User: The target is a PrcB C-terminal domain-containing protein from Dethiobacter alkaliphilus: MDWAESTKYQSGVFATTHAGQNVYLLAAGPCPSGGYRVTAKPAPQLPDTVEYKIEGPKTDEMVIQILTYPYELVLSTKPLQFVRLENNKRQAVEPQQKPPLPSR

The starting binder is a nanobody: QVQLQESGGGLVQAGGSLRLSCTASGRTIDPNGTGWFRQAPGKEREFVATVRLLGGSTDYADSVKGRFTISRDNAKNTVYLQMNSLKPEDTAVYYCAASITRSGLRAEDYDYWGQGTQVTVSS

The predicted pose of the binder on its target:
């Protein structure tokens, strides 16, 4: 939990290990308002592959006008591959290992 | 290929209890949330309960609160739905569903589905 909140500030896929599982953060990075979200689904025809996208607020949605940093979490005991969907394009995204920062 | 397997359905008298089980096989990305939905004949599939791996939080449909309990056994990769004080209106096909992200209350939030198990509650 704290790892996600400290890692969400840049766009990308970030990885750490927790309790024997890979933990992946799919981060949008900075977004100009509320109402942005990250959605993720298993890729339909690829094993161990997650497709994700970043969607803004709907046209008629009322949103708070502050910076936000939306993300999603994906857990797996095995390594995963990630593809970002953007404007009808598919882009492979390599997870960056980002272990929890030592606090003291 | 079915990756979630439900069991424990059957016929029970009103006021009775059943426990449904959902076991995931090893071909799926590990679920971050697992839940139950149900569908009665002629009705839309409706949310029943969900449990999340991180933090163990749960949510229930109002119609089942206090009567149903969802739980997870990580060692067996199994999620249970304990159904007590069953009513004839609980009669439905019950579906297990799993999400690779934090699960919500809508069917579209779920990525994997079981085949369903029939629960019939007689009056």
């Amino acid at each position: 939990m704290d790892w996600a909140e400290s890692t969400k500030y840049q766009s990308g896929v970030f990885a750490t290990t927790h309790a024997g599982q890979n933990v992946y953060l799919l981060a949008a990075g900075p977004c100009p308002s509320g109402g942005y979200r990250v959605t993720a689904k298993p890729a339909p025809q690829l094993p161990d592959t997650v497709e994700y996208k970043i969607e803004g607020p709907k046209t008629d949605e009322m949103v708070i006008q502050i910076l936000t940093y939306p993300y999603e979490l994906v857990l797996s005991t095995k390594p995963l591959q990630f593809v970002r969907l953007e404007n009808n394009k598919r882009q492979a995204v390599e997870p960056q290992q980002k272990p929890p920062l030592p606090s003291r | 290929q079915v990756q979630l397997q439900e069991s424990g359905g059957g016929l029970v008298q009103a006021g009775g209890s059943l426990r449904l089980s959902c076991t995931a096989s090893g071909r799926t990305i590990d679920p971050n949330g697992t839940g139950w939905f149900r569908q009665a004949p002629g009705k839309e599939r409706e949310f029943v309960a969900t449990v999340r791996l991180l933090g163990g939080s749960t949510d229930y449909a109002d119609s089942v609160k206090g009567r149903f309990t969802i739980s997870r056994d990580n060692a067996k990769n199994t999620v249970y739905l304990q159904m007590n004080s069953l009513k004839p209106e609980d009669t439905a096909v019950y579906y297990c569903a799993a999400s690779i992200t934090r699960s919500g209350l809508r069917a579209e939030d779920y990525d994997y589905w079981g085949q369903g198990t029939q629960v019939t509650v007689s009056s």

Where do the two meet?

Expert: The site lies mostly on the target's strands, at Q21, A40 to P42, V50 and E72 to S76, with nearby loop residues such as T77 and L80. The nanobody's CDR1 sits by the target's L73 to L80, CDR2 lies against L73 and L75, and CDR3 covers A40 to P42, V50 and E72. Numbering is sequential along each chain rather than by an antibody scheme. The structures and binding effects described here may be plausible, but all are computed rather than measured.

User: What does I100F do in CDR3?

Expert: Predicted binding is much weaker. The binder's I100 nestles against the target's A40, K41, P42 and V50, whereas the phenylalanine design cannot be placed reliably. This largely nonpolar patch may have too little room for a rigid aromatic ring.

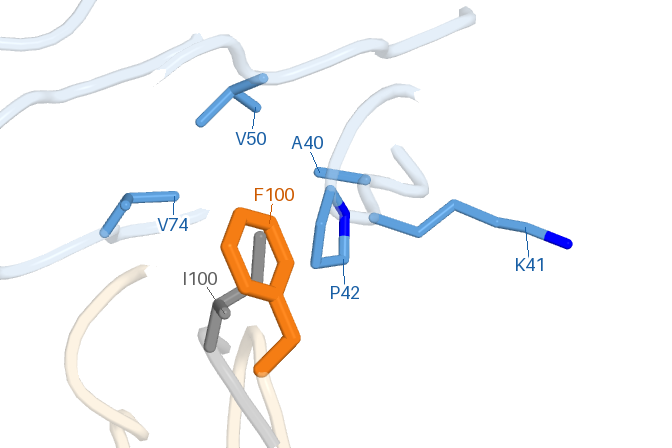
I100F beside target A40, K41, P42 and V50, with the old side chain gray, the new one orange and target residues blue. These views use one predicted model apiece and draw its polar contacts as dashes; some don't hold up in repeat predictions, and the text doesn't count them.

User: And I100M?

Expert: It is expected to reduce affinity sharply, again leaving no trustworthy binding arrangement. Methionine is hydrophobic and flexible, but longer than isoleucine and unbranched. The patch around the target's P42 and V50 seems to need a particular shape as well as a nonpolar partner.

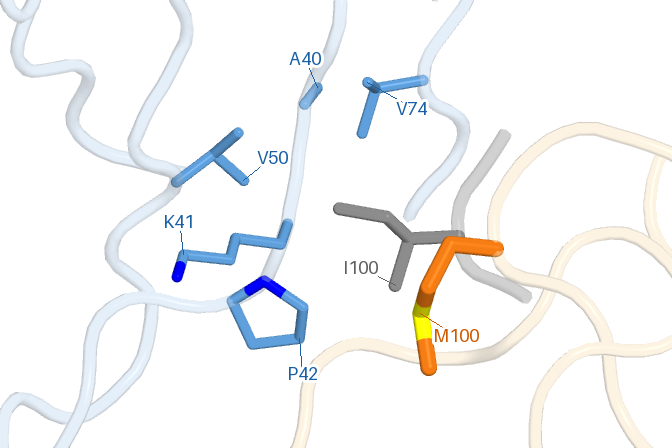
I100M among target A40, K41, P42, V50 and V74.

User: What about D109V, further along CDR3?

Expert: The modelled interface deteriorates severely. The binder's D109 only grazes the target's K41, and the valine design's placement is uncertain, so direct contacts do not explain the size of the loss. The negative charge might complement that lysine, or aspartate might support the loop's shape.

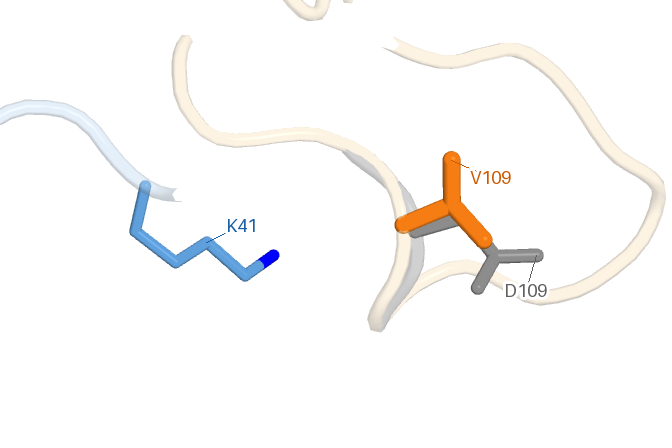
D109V near target K41, with the variant laid onto the earlier design's pose.

User: How do G26N and T28A fare together in CDR1?

Expert: Predicted binding is weaker. Both original residues lightly brush the target's K78, and the new design has no dependable bound structure. Losing glycine's backbone freedom or threonine's hydroxyl could matter, but the two effects cannot be separated.

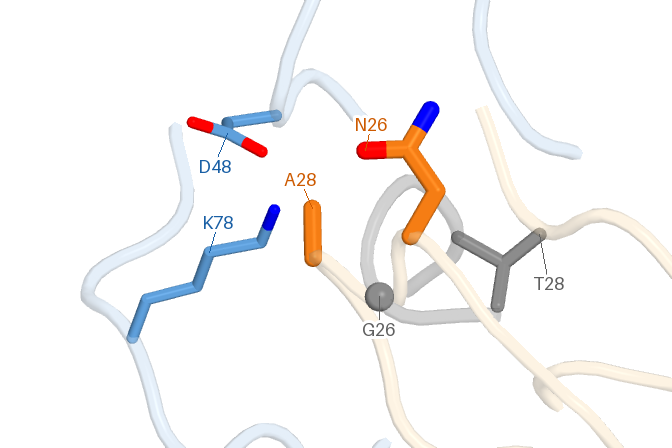
G26N and T28A near target D48 and K78, with the variant laid onto the earlier design's pose.

User: What happens with T101S in CDR3?

Expert: Predicted binding is essentially unchanged. Serine rests against the target's E72 just as threonine does, suggesting that threonine's extra methyl group contributes little. The starting nanobody remains the best design so far.

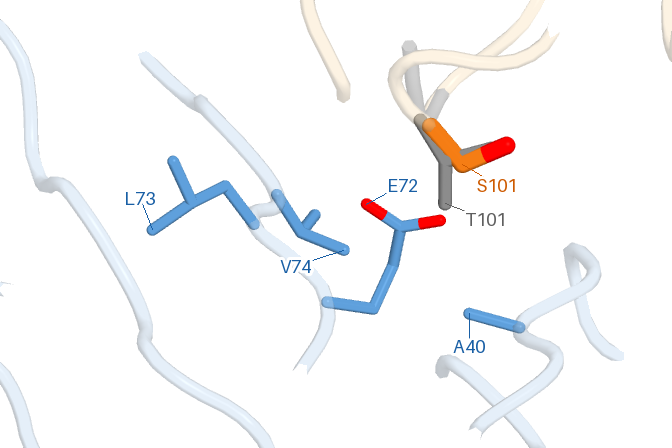
T101S beside target A40, E72, L73 and V74.

User: And I29T in CDR1?

Expert: This mutation is expected to reduce affinity greatly. The binder's I29 makes hydrophobic contact with the target's L80, and with threonine no convincing complex emerges. Both side chains branch at the beta carbon, next to the backbone, so threonine's smaller size or polar hydroxyl is the likelier problem.

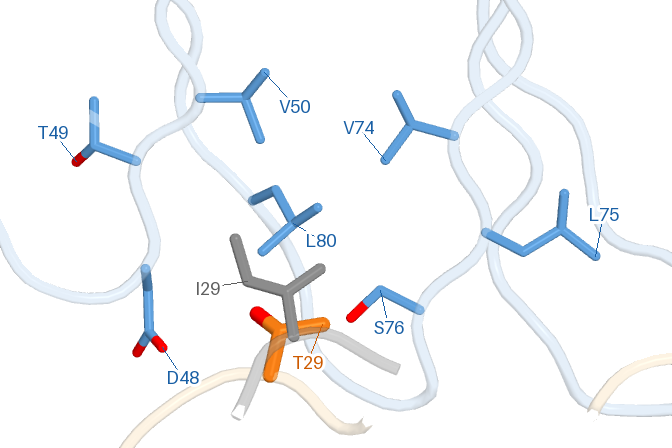
I29T with target V50, V74, S76 and L80.

User: What does D30I do next door?

Expert: The modelled interface improves greatly, making this the best design so far. The binder's D30 hydrogen-bonds to the target's Q21 and T77 and touches S76. Isoleucine gives up those side-chain bonds, lies against Q21, L75, S76 and T77, and forms a backbone-to-backbone hydrogen bond with L75.

Its neighbours adjust too. The binder's R27 and T28 gain backbone hydrogen bonds to the target's T77, and T28 also bonds to the target's D48, while the binder's N32 loses its bond to the target's L73 backbone. Isoleucine probably helps CDR1 settle along the target strand. D30I is carried forward.

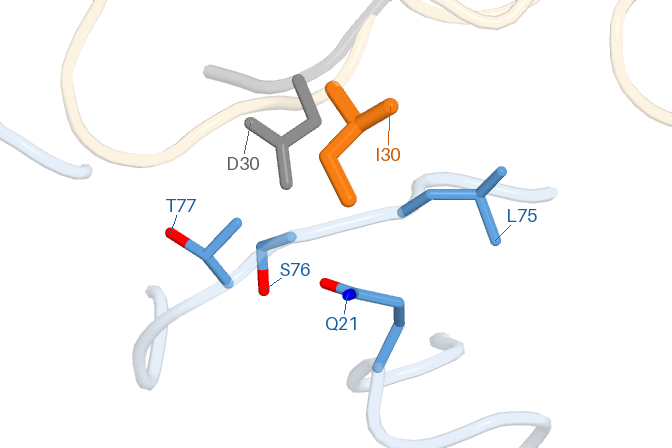
D30I beside target Q21, L75, S76 and T77.

User: What comes of adding G33A in CDR1 and R102S in CDR3?

Expert: Predicted binding is stronger, and both mutations join the best design so far. Binder position 33 has no persistent target contact before or after. R102 has none either, while S102 just reaches the target's E72, and the binder's S103 gains a hydrogen bond to that glutamate. Serine may let CDR3 approach more closely, or alanine may steady CDR1, but neither can be credited alone.

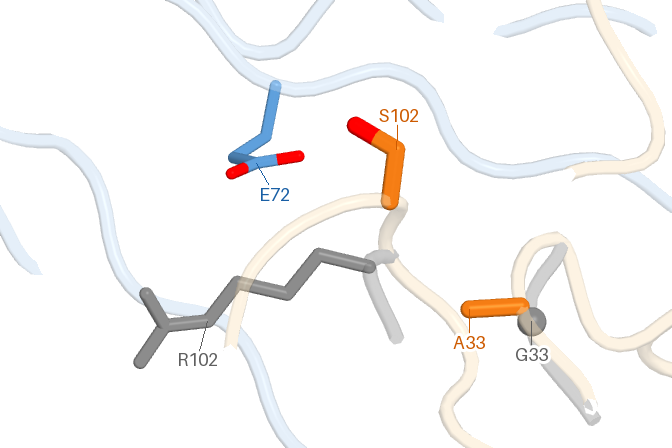
G33A and R102S with target E72.

User: How about L54V in CDR2?

Expert: Expected affinity stays about level, so leucine is retained. The binder's L54 touches the target's L73 and L75, while the shorter valine reaches only L75. The L73 contact from this position appears dispensable.

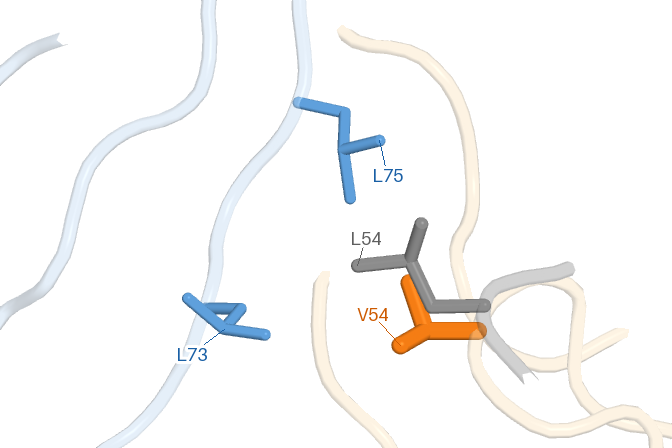
L54V next to target L73 and L75.

User: And T101I in CDR3?

Expert: The modelled interface neither improves nor deteriorates appreciably. Isoleucine keeps the contact with the target's E72 and adds A40, and the binder's N32 regains its hydrogen bond to the target's L73 backbone. Extra contacts need not mean stronger predicted binding, and T101 stays.

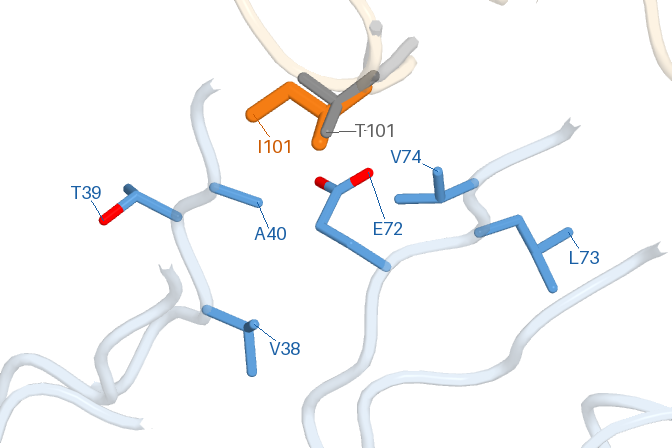
T101I with target A40, E72, L73 and V74.

User: What does I100F do on the best design so far?

Expert: Predicted binding is again far weaker. Isoleucine still fits against the target's A40, K41, P42 and V50, and phenylalanine again leaves the complex poorly defined. The gains elsewhere apparently cannot make up for a mismatch here.

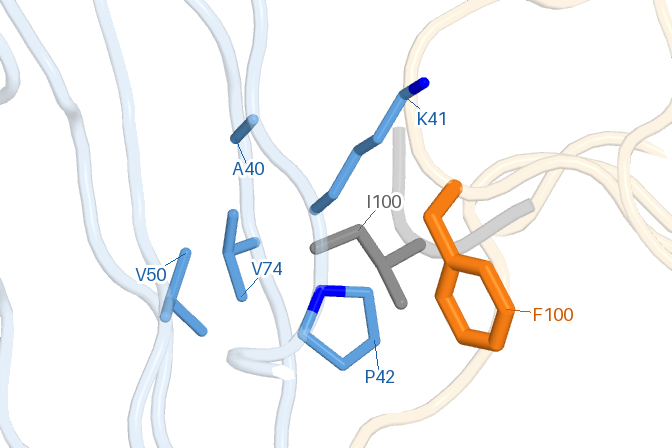
I100F among target A40, K41, P42, V50 and V74.

User: What about I30L in CDR1?

Expert: It is expected to reduce affinity. Leucine meets the same target residues, Q21, L75, S76 and T77, and keeps the backbone bond to L75, so the contacts do not explain the loss. One possibility is that beta-branched isoleucine better favors the extended backbone that pairs with a strand.

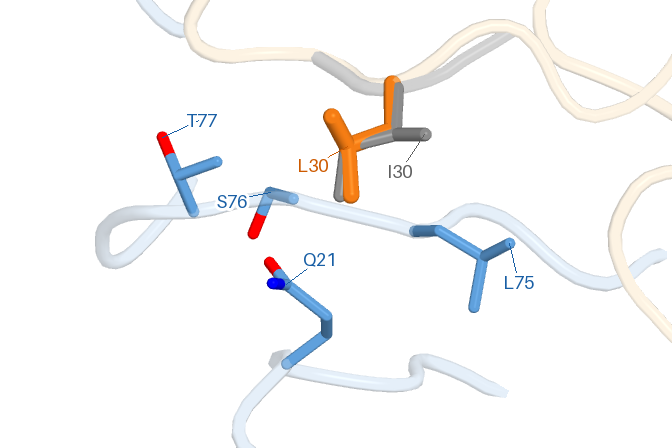
I30L beside target Q21, L75, S76 and T77.

User: How does a design with Y110W and D111Y in CDR3 fare?

Expert: The modelled interface deteriorates badly. The binder's Y110 skims the target's K41, while tryptophan makes no lasting contact. The binder's D111 forms a salt bridge with K41 and touches the target's P42. Tyrosine instead lies against the target's A40, K41 and P42 and hydrogen-bonds to the A40 backbone, but cannot pair charges. The binder's E108 also loses its backbone bond to K41. Depriving that lysine of polar partners is a plausible cause, though the tryptophan may contribute.

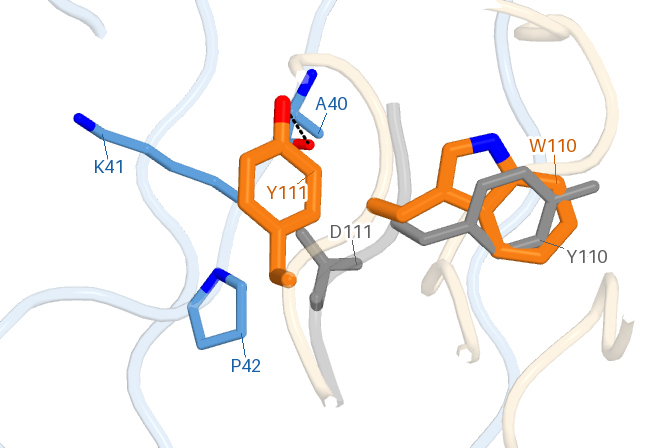
Y110W and D111Y with target A40, K41 and P42.

User: And S102F in the same loop?

Expert: Predicted binding is weaker. Serine and phenylalanine both make only glancing contact with the target's E72, which leaves the difference unexplained. A small residue may suit this part of the loop, which would also fit the earlier design that replaces arginine.

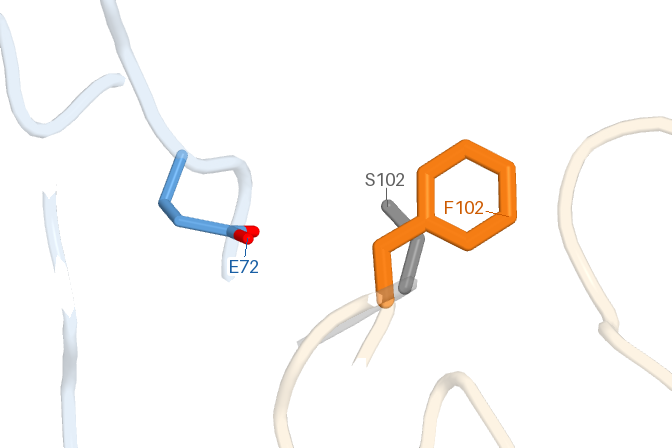
S102F near target E72.

User: What about I30V in CDR1 with Y110R in CDR3?

Expert: Together they leave expected affinity about the same, and neither is kept. Valine preserves the contacts with the target's Q21, L75 and S76 and the backbone bond to L75, but no longer reaches T77. Arginine, like tyrosine, only brushes the target's K41. The result fits a preference for beta branching at binder position 30, although the mutations could be offsetting each other.

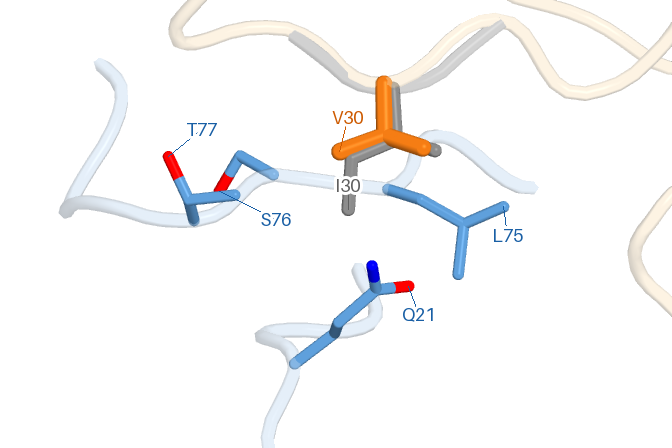
I30V beside target Q21, L75, S76 and T77.

User: What does N32L do in CDR1?

Expert: It is expected to enhance affinity and is carried forward. In the preceding best design, the binder's N32 scarcely meets the target's L73 and L75. Leucine settles against both, while the binder's L54 loses its contact with L73. A hydrophobic side chain probably covers these target leucines better than a polar amide does.

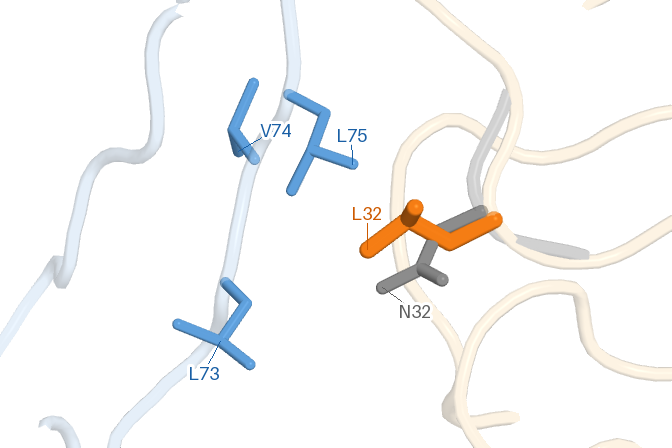
N32L beside target L73, V74 and L75.

User: Which design is best overall?

Expert: It carries D30I, N32L, G33A and R102S. Its interface is modelled with confidence, and predicted binding is much stronger than at the start.

Its sequence is: QVQLQESGGGLVQAGGSLRLSCTASGRTIIPLATGWFRQAPGKEREFVATVRLLGGSTDYADSVKGRFTISRDNAKNTVYLQMNSLKPEDTAVYYCAASITSSGLRAEDYDYWGQGTQVTVSS

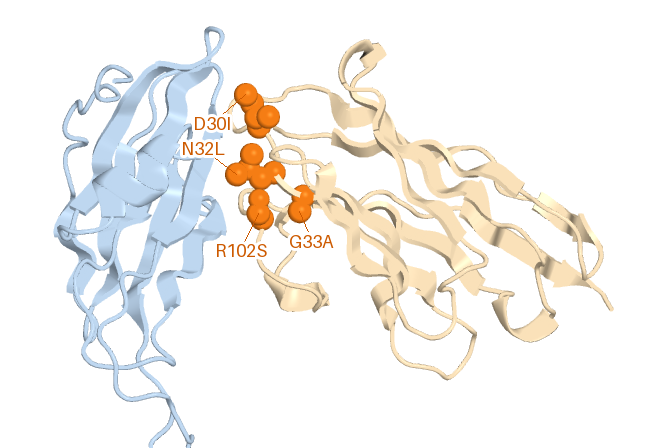
The final complex, with the target pale blue, the binder pale orange and side chains that differ from the start as orange spheres.

User: What does this target want from a binder?

Expert: The predictions favor a hydrophobic CDR1 whose backbone hydrogen-bonds to the target's L75 and T77. That means isoleucine at binder position 29 against the target's L80, a beta-branched nonpolar residue at 30, and leucine at 32 over the target's L73 and L75.

In CDR3, they favor I100 against the target's A40, K41, P42 and V50. Keeping the binder's D109 and D111 near the target's K41 also looks useful, as does a small residue at 102, with S103 bonding to the target's E72. Binder positions 54 and 101 tolerate the modest changes tried.

The binder mutations to avoid are phenylalanine or methionine at 100, threonine at 29, leucine in place of I30, phenylalanine at 102 and valine at 109, along with the pairs G26N with T28A and Y110W with D111Y. Added hydrophobicity appears to strengthen predicted binding only where its shape fits and the target's K41 keeps its polar partners.